# A minibinder against a Thermus HTH hxlR-type domain-containing protein

The target was an HTH hxlR-type domain-containing protein from Thermus.

Target sequence: MGLSKGARKVLKVLARRGASEVLWALGKGSARFSDLEAVLRLSPRTLAERLRELHLMGFVDRRAYAEVPPRVEYSLTPRGKRVLEFLMELDRVVETLEEVR

Starting binder sequence: SDDDRENILIVAVFIMDFADALLAGDKKKAEKTRKELLKVVEYAIKKGLKKYEKELKELKKILEEAKGKPVSEVAHELGKVRRKLMKKFGQ

This is the structural model for those sequences.
């Protein structure tokens, strides 16, 4: 027995370059694409792909405004926040392992 | 340059919103997103984004002619033009 198909799919998405970093960045609050570009070491194409994938998985919300000039904002959904909490717990487990000789 | 990239990303986002509304049968949301997408596309054309000019003009025509076509055909055309835009976006 192992992880559900859904959990395996989520893990595959989270393992892609930049996915966890995007979630971590959005954990600090909503952000525009350019804000995320400034703090992440990702090409614009990779960042756009990660944001789209996380949105389709239900972890990231996006709000586009047809103003002049147009803008888009990204934020974590409640489910996205729970996934981020999982990643943070994983990080704590790793930190504990490094403390144990 | 950064403004140009964000404009194209926003166009791609609105394409998805319009296509989703069409496929969901949500006529009110579909018409709202069609109008918003047209506004953003016209802004991008006026701004002179030459790298994307062909795709933006193609998209404008799709949006103007959408009323007279089956939903599945419009959604298919939207998907094709979105992929062309994102291919150029990554270059």
């Amino acid at each position: 027995m192992g992880l559900s198909k859904g959990a395996r799919k989520v893990l595959k998405v989270l393992a892609r370059r930049g996915a966890s970093e995007v979630l971590w960045a959005l954990g600090k609050g909503s952000a525009r694409f350019s804000d995320l570009e400034a703090v992440l070491r990702l090409s614009p194409r990779t960042l756009a792909e990660r944001l789209r994938e996380l949105h389709l998985m239900g972890f990231v919300d996006r709000r586009a405004y047809a103003e002049v000039p147009p803008r888009v904002e990204y934020s974590l959904t409640p489910r996205g926040k729970r996934v981020l909490e999982f990643l943070m717990e994983l990080d704590r487990v790793v930190e504990t392992l490094e403390e144990v000789r | 340059s950064d403004d140009d990239r964000e404009n194209i990303l926003i166009v791609a986002v609105f394409i998805m919103d319009f296509a989703d509304a069409l496929l969901a049968g949500d006529k009110k949301k579909a018409e709202k997103t069609r109008k918003e997408l047209l506004k953003v596309v016209e802004y991008a054309i006026k701004k002179g984004l030459k790298k994307y000019e062909k795709e933006l003009k193609e998209l404008k025509k799709i949006l103007e002619e959408a009323k007279g076509k089956p939903v599945s055909e419009v959604a298919h055309e939207l998907g094709k033009v979105r992929r062309k835009l994102m291919k150029k976006f990554g270059q």

All structures and effects on binding described here came from computational prediction, and none was measured.

## Helices 1 and 2 against the target's strands and loop

The first variant was A12->R + F14->Y, both in helix 1 of the binder. In the parent, at this point the starting design, A12 had no consistent contact with the target, while F14 lay against the target's A64, Y65 and A66, where a strand runs into a loop. For binding, the pair was predicted to be strongly detrimental. The variant could not be placed reliably on the target. Either the long, charged arginine or the added hydroxyl may have been hard to accommodate, but their effects could not be separated.

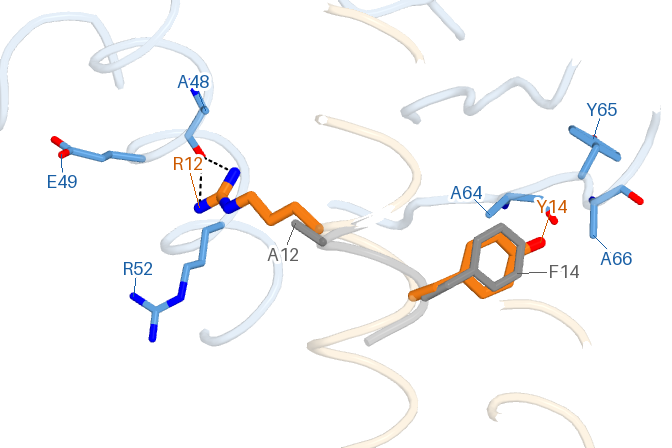
Binder mutations A12->R + F14->Y near the target's A48, E49, R52, A64, Y65 and A66, with old side chains gray, new ones orange and target residues blue. Only one of the repeated predictions is pictured each time, with dashes for its possible hydrogen bonds; the discussion ignores those that don't recur across predictions.

V40->I altered a helix 2 residue that rested on A66 and P70 in the target's loop. Benchmarked against the parent, this variant ranked lower for predicted binding. Its placement was uncertain, so no new contacts could be read. Isoleucine is just one methylene larger than valine, which suggested that there was little spare room here.

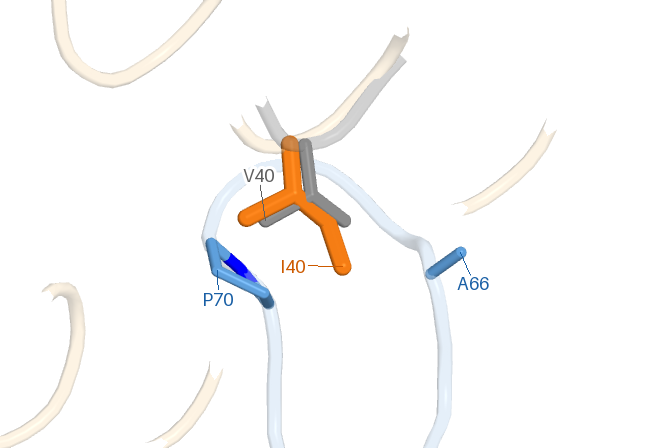
Binder mutation V40->I beside the target's A66 and P70.

V13->F replaced a helix 1 valine that leaned on the target's strand residue R62. After this mutation, the binder was expected to bind more loosely. No dependable arrangement of the complex emerged. A rigid ring may have been too bulky for the space between the helix and the target's strands.

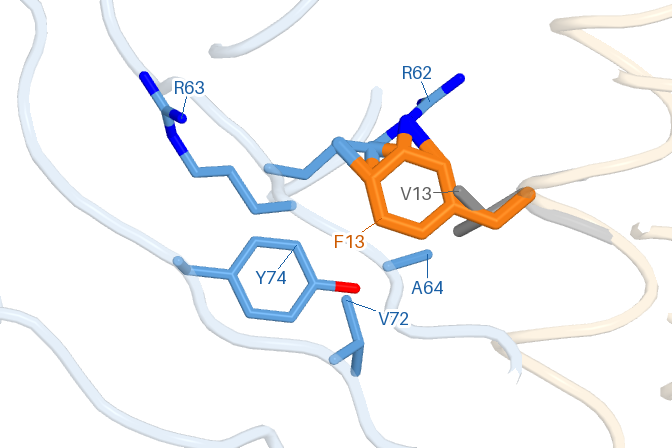
Binder mutation V13->F near the target's R62, R63, A64, V72 and Y74.

I10->W + E36->M changed both helices. I10, in helix 1, sat against the target's P70, R71 and V72, and E36, in helix 2, touched the target's A66. In silico, the pair lowered affinity sharply, and the binder's position was left unresolved. Crowding by the large tryptophan was a plausible cause, although the methionine could also have contributed.

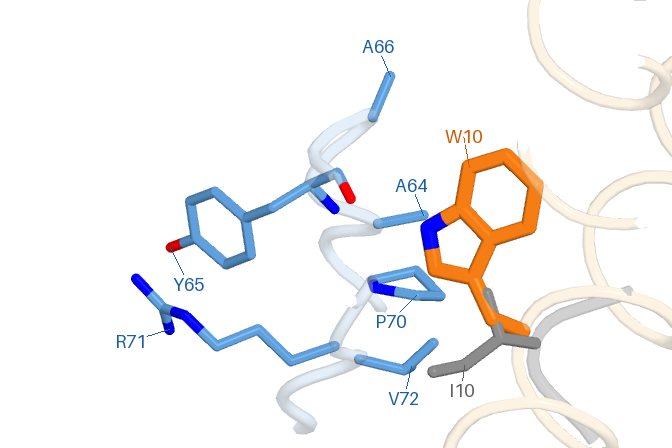
Binder mutation I10->W near the target's A64, Y65, A66, P70, R71 and V72.

F14->E put an acid in place of the ring covering the target's A64, Y65 and A66. The mutation was predicted to be highly detrimental to binding, and it gave no trustworthy model of the complex. Glutamate probably both removed a broad nonpolar contact and brought a charge to a surface with nothing to compensate for it. The starting design remained the parent.

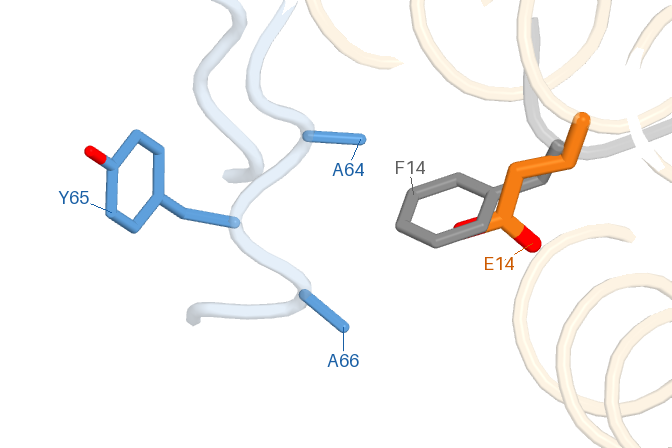
Binder mutation F14->E beside the target's A64, Y65 and A66.

## Helix 1 beside the target's helices

D2->A changed the beginning of helix 1, where the aspartate lay close to another negative charge, the target's E37. Compared with the parent, the variant ranked far higher for predicted binding. The alanine made no lasting contact of its own, but the binder's E6, L9 and V13 gained packing against the target's F33, A48 and V72, respectively. Removing the repulsion probably let the helix settle onto the target, showing how a residue can matter without forming a contact. This variant became the parent.

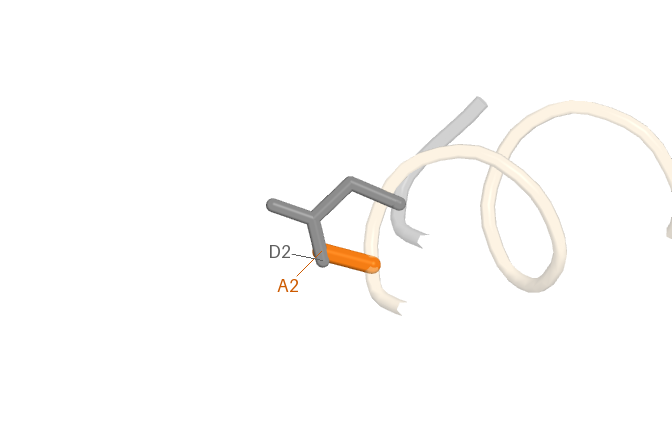
Binder mutation D2->A, with no target residue near enough to be drawn.

L9->H replaced a helix 1 leucine that contacted the target's F33 and A48. With this mutation, the binder was expected to bind tighter. Histidine kept those partners and also reached the target's Y74, packing against it and forming a hydrogen bond. Nearby, the binder's E6 gave up its salt bridge to the target's R32 and hydrogen-bonded to the backbone of the target's S34. A compact ring with polar nitrogens seemed to suit a site that was mostly nonpolar but offered a hydroxyl. H9 was carried forward.

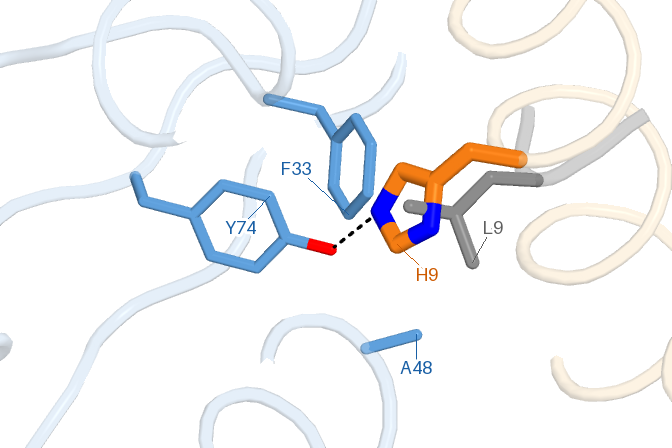
Binder mutation L9->H among the target's F33, A48 and Y74.

H9->F then exchanged that histidine, with its contacts to the target's F33, A48 and Y74, for a purely nonpolar ring. In silico, this reduced affinity. Phenylalanine touched the same residues but could not hydrogen-bond to Y74, and the binder's E6 swung back from the target's S34 to R32. The missing bond may have mattered in this parent, though the accompanying shifts made that uncertain. H9 stayed.

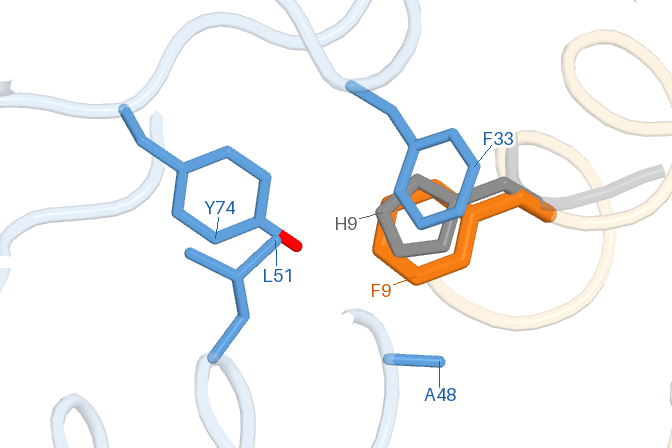
Binder mutation H9->F near the target's F33, A48, L51 and Y74.

## Around the target's arginines

G90->S added a small side chain in the binder's C-terminal loop, where glycine only grazed the target's R45. For binding, the mutation was predicted to be roughly neutral. Serine did rest against R45, but a small contact from a probably mobile tail seemed to be worth little, and it was not kept.

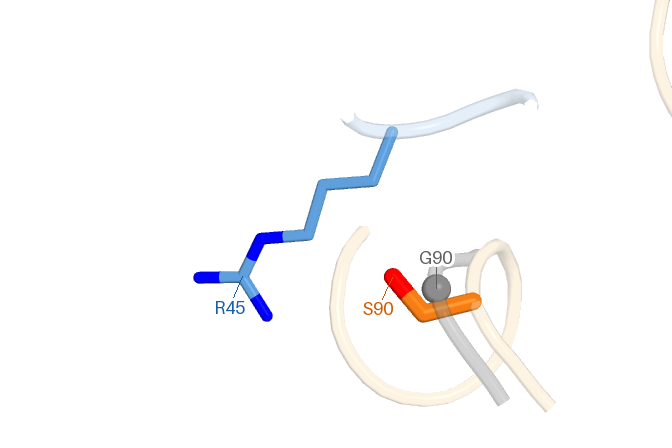
Binder mutation G90->S beside the target's R45.

M16->D + D17->I changed adjacent residues of helix 1. M16 only brushed the target's R52 and R62, whereas D17 formed a salt bridge with R62. Set against the parent, this variant ranked higher for predicted binding. D16 made a salt bridge with R52, while I17 had just a glancing contact with the target's R62 and A64. In effect, the negative charge had moved along the helix and changed partners. It may have been more useful beside R52, which also lay near the binder's positively charged R82, but neither mutation was tested alone. Both entered the parent.

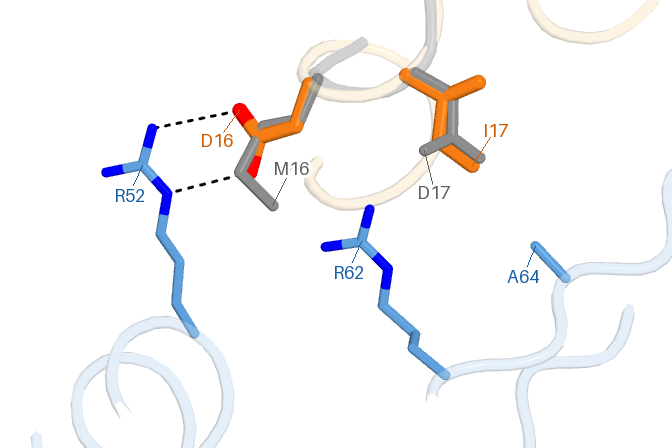
Binder mutations M16->D + D17->I near the target's R52, R62 and A64.

## The binder's aromatic residues and the rim of the interface

F14->L + Y43->K replaced the rings on either side of the target's loop. F14 covered the target's A64, Y65 and A66, and Y43, in helix 2, lay along the target's V68, P69 and P70. After these mutations, the binder was expected to bind much more loosely. L14 had no stable contact, K43 hardly reached V68 and P69, and the binder's I10, V40 and F89 also lost some packing. The rings had probably held the loop between them, although the cost could not be divided between the mutations.

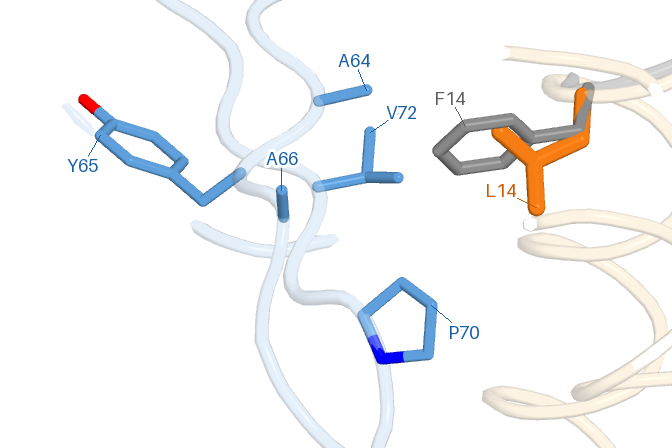
Binder mutation F14->L near the target's A64, Y65, A66, P70 and V72.

Y43->F removed only the hydroxyl from the ring lying on the target's V68, P69 and P70. In silico, affinity was essentially unaltered. Phenylalanine preserved the same contacts, suggesting that the useful part was the flat aromatic face, which packs well against proline rings. The parent retained Y43.

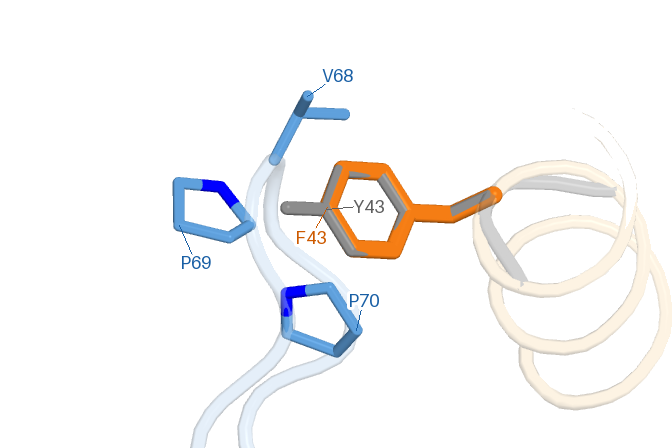
Binder mutation Y43->F against the target's V68, P69 and P70.

F89->L shrank a residue in the binder's C-terminal loop that touched the target's F33, P44 and R45. The predicted effect on binding was about neutral. Leucine held on to P44 alone, while the binder's E6 picked up packing and a backbone hydrogen bond with the target's F33, in place of its bond to the S34 backbone. Either that adjustment compensated or the full ring was not needed here. The mutation was not adopted.

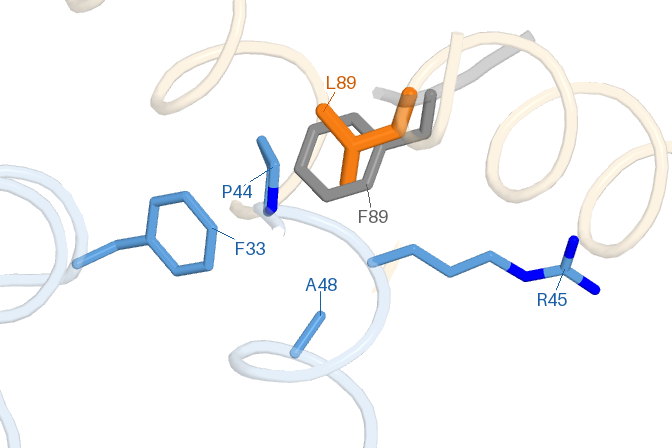
Binder mutation F89->L near the target's F33, P44, R45 and A48.

R5->S shortened a helix 1 arginine that packed against the target's E37 and P44 and formed a salt bridge with E37. Benchmarked against the parent, the variant ranked about equally for predicted binding. Serine touched only P44, and the binder's E6 regained its salt bridge with the target's R32. Exposed salt bridges compete with water and often contribute little, and here one may also have stood in for another. R5 remained.

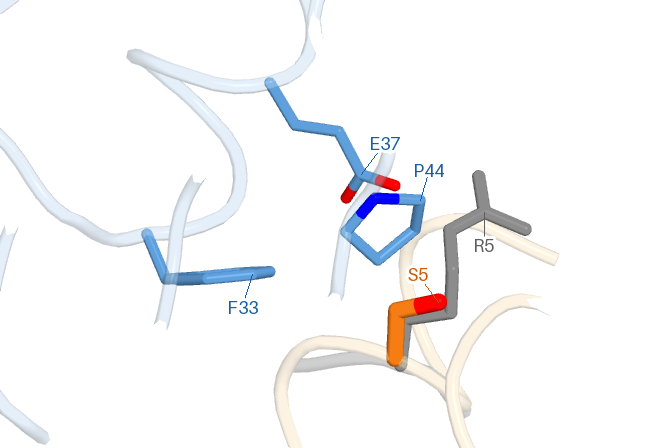
Binder mutation R5->S near the target's F33, E37 and P44.

## The middle of helix 1

H9->Y + D16->E enlarged both the ring that contacted the target's F33, A48 and Y74 and the acid paired with the target's R52. After this change, the binder was expected to bind less tightly. Yet Y9 kept the packing and the hydrogen bond to Y74, and E16 bridged to both R52 and R62 of the target. The binder's E6 again moved from the target's S34 to R32. These contacts did not readily explain the decline, and neither mutation could be singled out. Both were discarded.

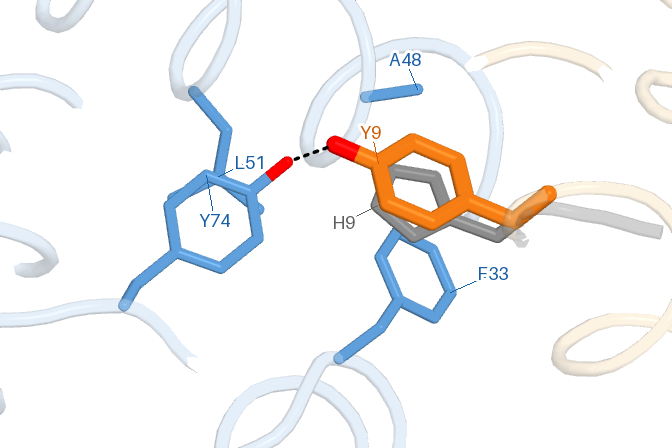
Binder mutation H9->Y near the target's F33, A48, L51 and Y74.

F14->I substituted a branched aliphatic side chain for the ring on the target's A64, Y65 and A66. In silico, affinity fell steeply. Isoleucine reached only A64, and the neighboring binder residue V13 lost touch with the target's V72. Being nonpolar was apparently not enough, and the site seemed to need the reach and flat shape of phenylalanine. F14 was retained.

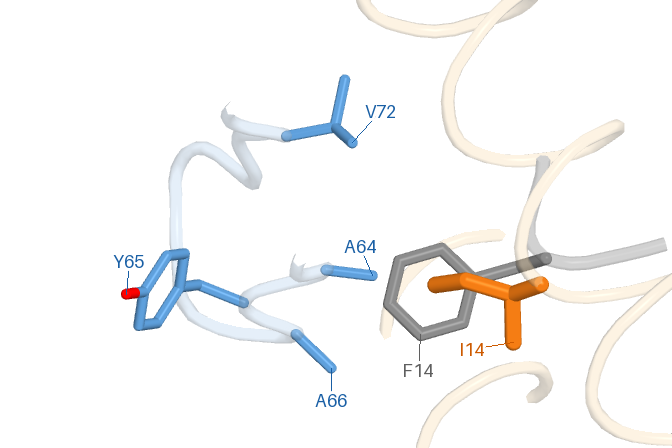
Binder mutation F14->I near the target's A64, Y65, A66 and V72.

H9->F was tried again, now in the parent carrying D16 and I17, where histidine still contacted the target's F33 and A48 and hydrogen-bonded to Y74. This time the mutation was predicted to be approximately neutral for binding. Phenylalanine again lacked the hydrogen bond, but it added packing against the target's L51, and the binder's E6 engaged the target's R32. These gains may have offset the loss, so the value of the bond appeared to depend on its surroundings. The parent kept H9.

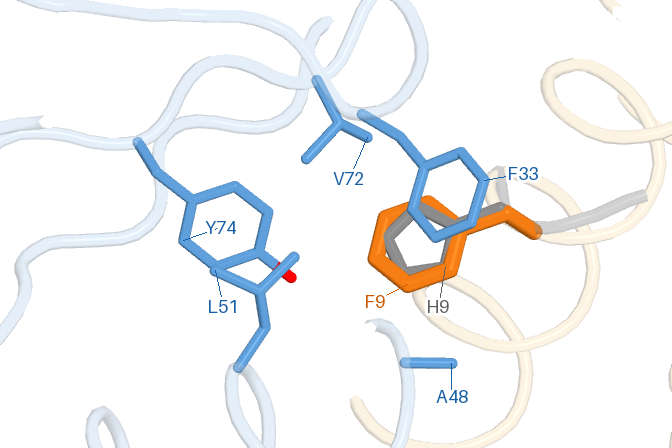
Binder mutation H9->F among the target's F33, A48, L51, V72 and Y74.

## The resulting complex

The best design carried D2->A + L9->H + M16->D + D17->I. It ranked far above the starting design for predicted binding, and its interface was modelled with confidence.

Final binder sequence: SADDRENIHIVAVFIDIFADALLAGDKKKAEKTRKELLKVVEYAIKKGLKKYEKELKELKKILEEAKGKPVSEVAHELGKVRRKLMKKFGQ

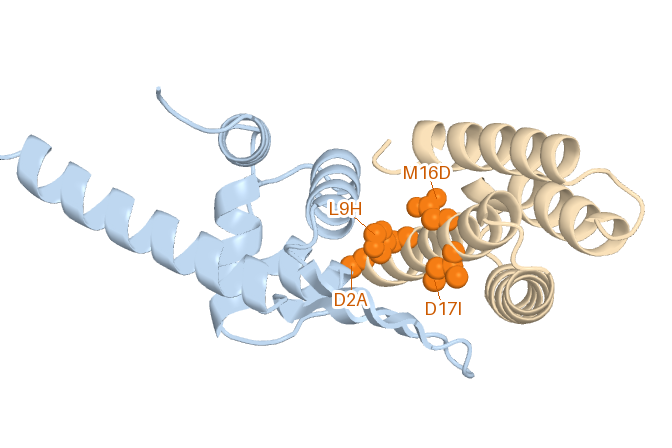
The whole final complex, with the target pale blue, the binder pale orange and side chains that differ from the start shown as orange spheres.

## What this target wants from a binder

The predictions favored a close nonpolar fit along the target's strands and loop, from R62 to V72. Binder position 14 was best served by phenylalanine, since isoleucine, glutamate and both paired variants that replaced it fared far worse. Position 43 accepted either tyrosine or phenylalanine against the target's V68, P69 and P70. Compact branched residues suited positions 10, 13 and 40. Added bulk was disfavored at 13 and 40, and possibly at 10, which was changed only in a pair.

Toward the target's helices, the predictions favored histidine at binder position 9, packed against the target's F33 and A48 and hydrogen-bonded to Y74, with phenylalanine comparable only in the later parent. They also favored aspartate at 16, facing the target's R52, together with isoleucine at 17. Binder positions 5, 89 and 90 tolerated the substitutions tried.

The features to avoid were crowding at the target's strands and loop, loss of the binder's F14 ring, and an acid near the target's E37. Replacing that acid with alanine at binder position 2 gave the largest predicted gain.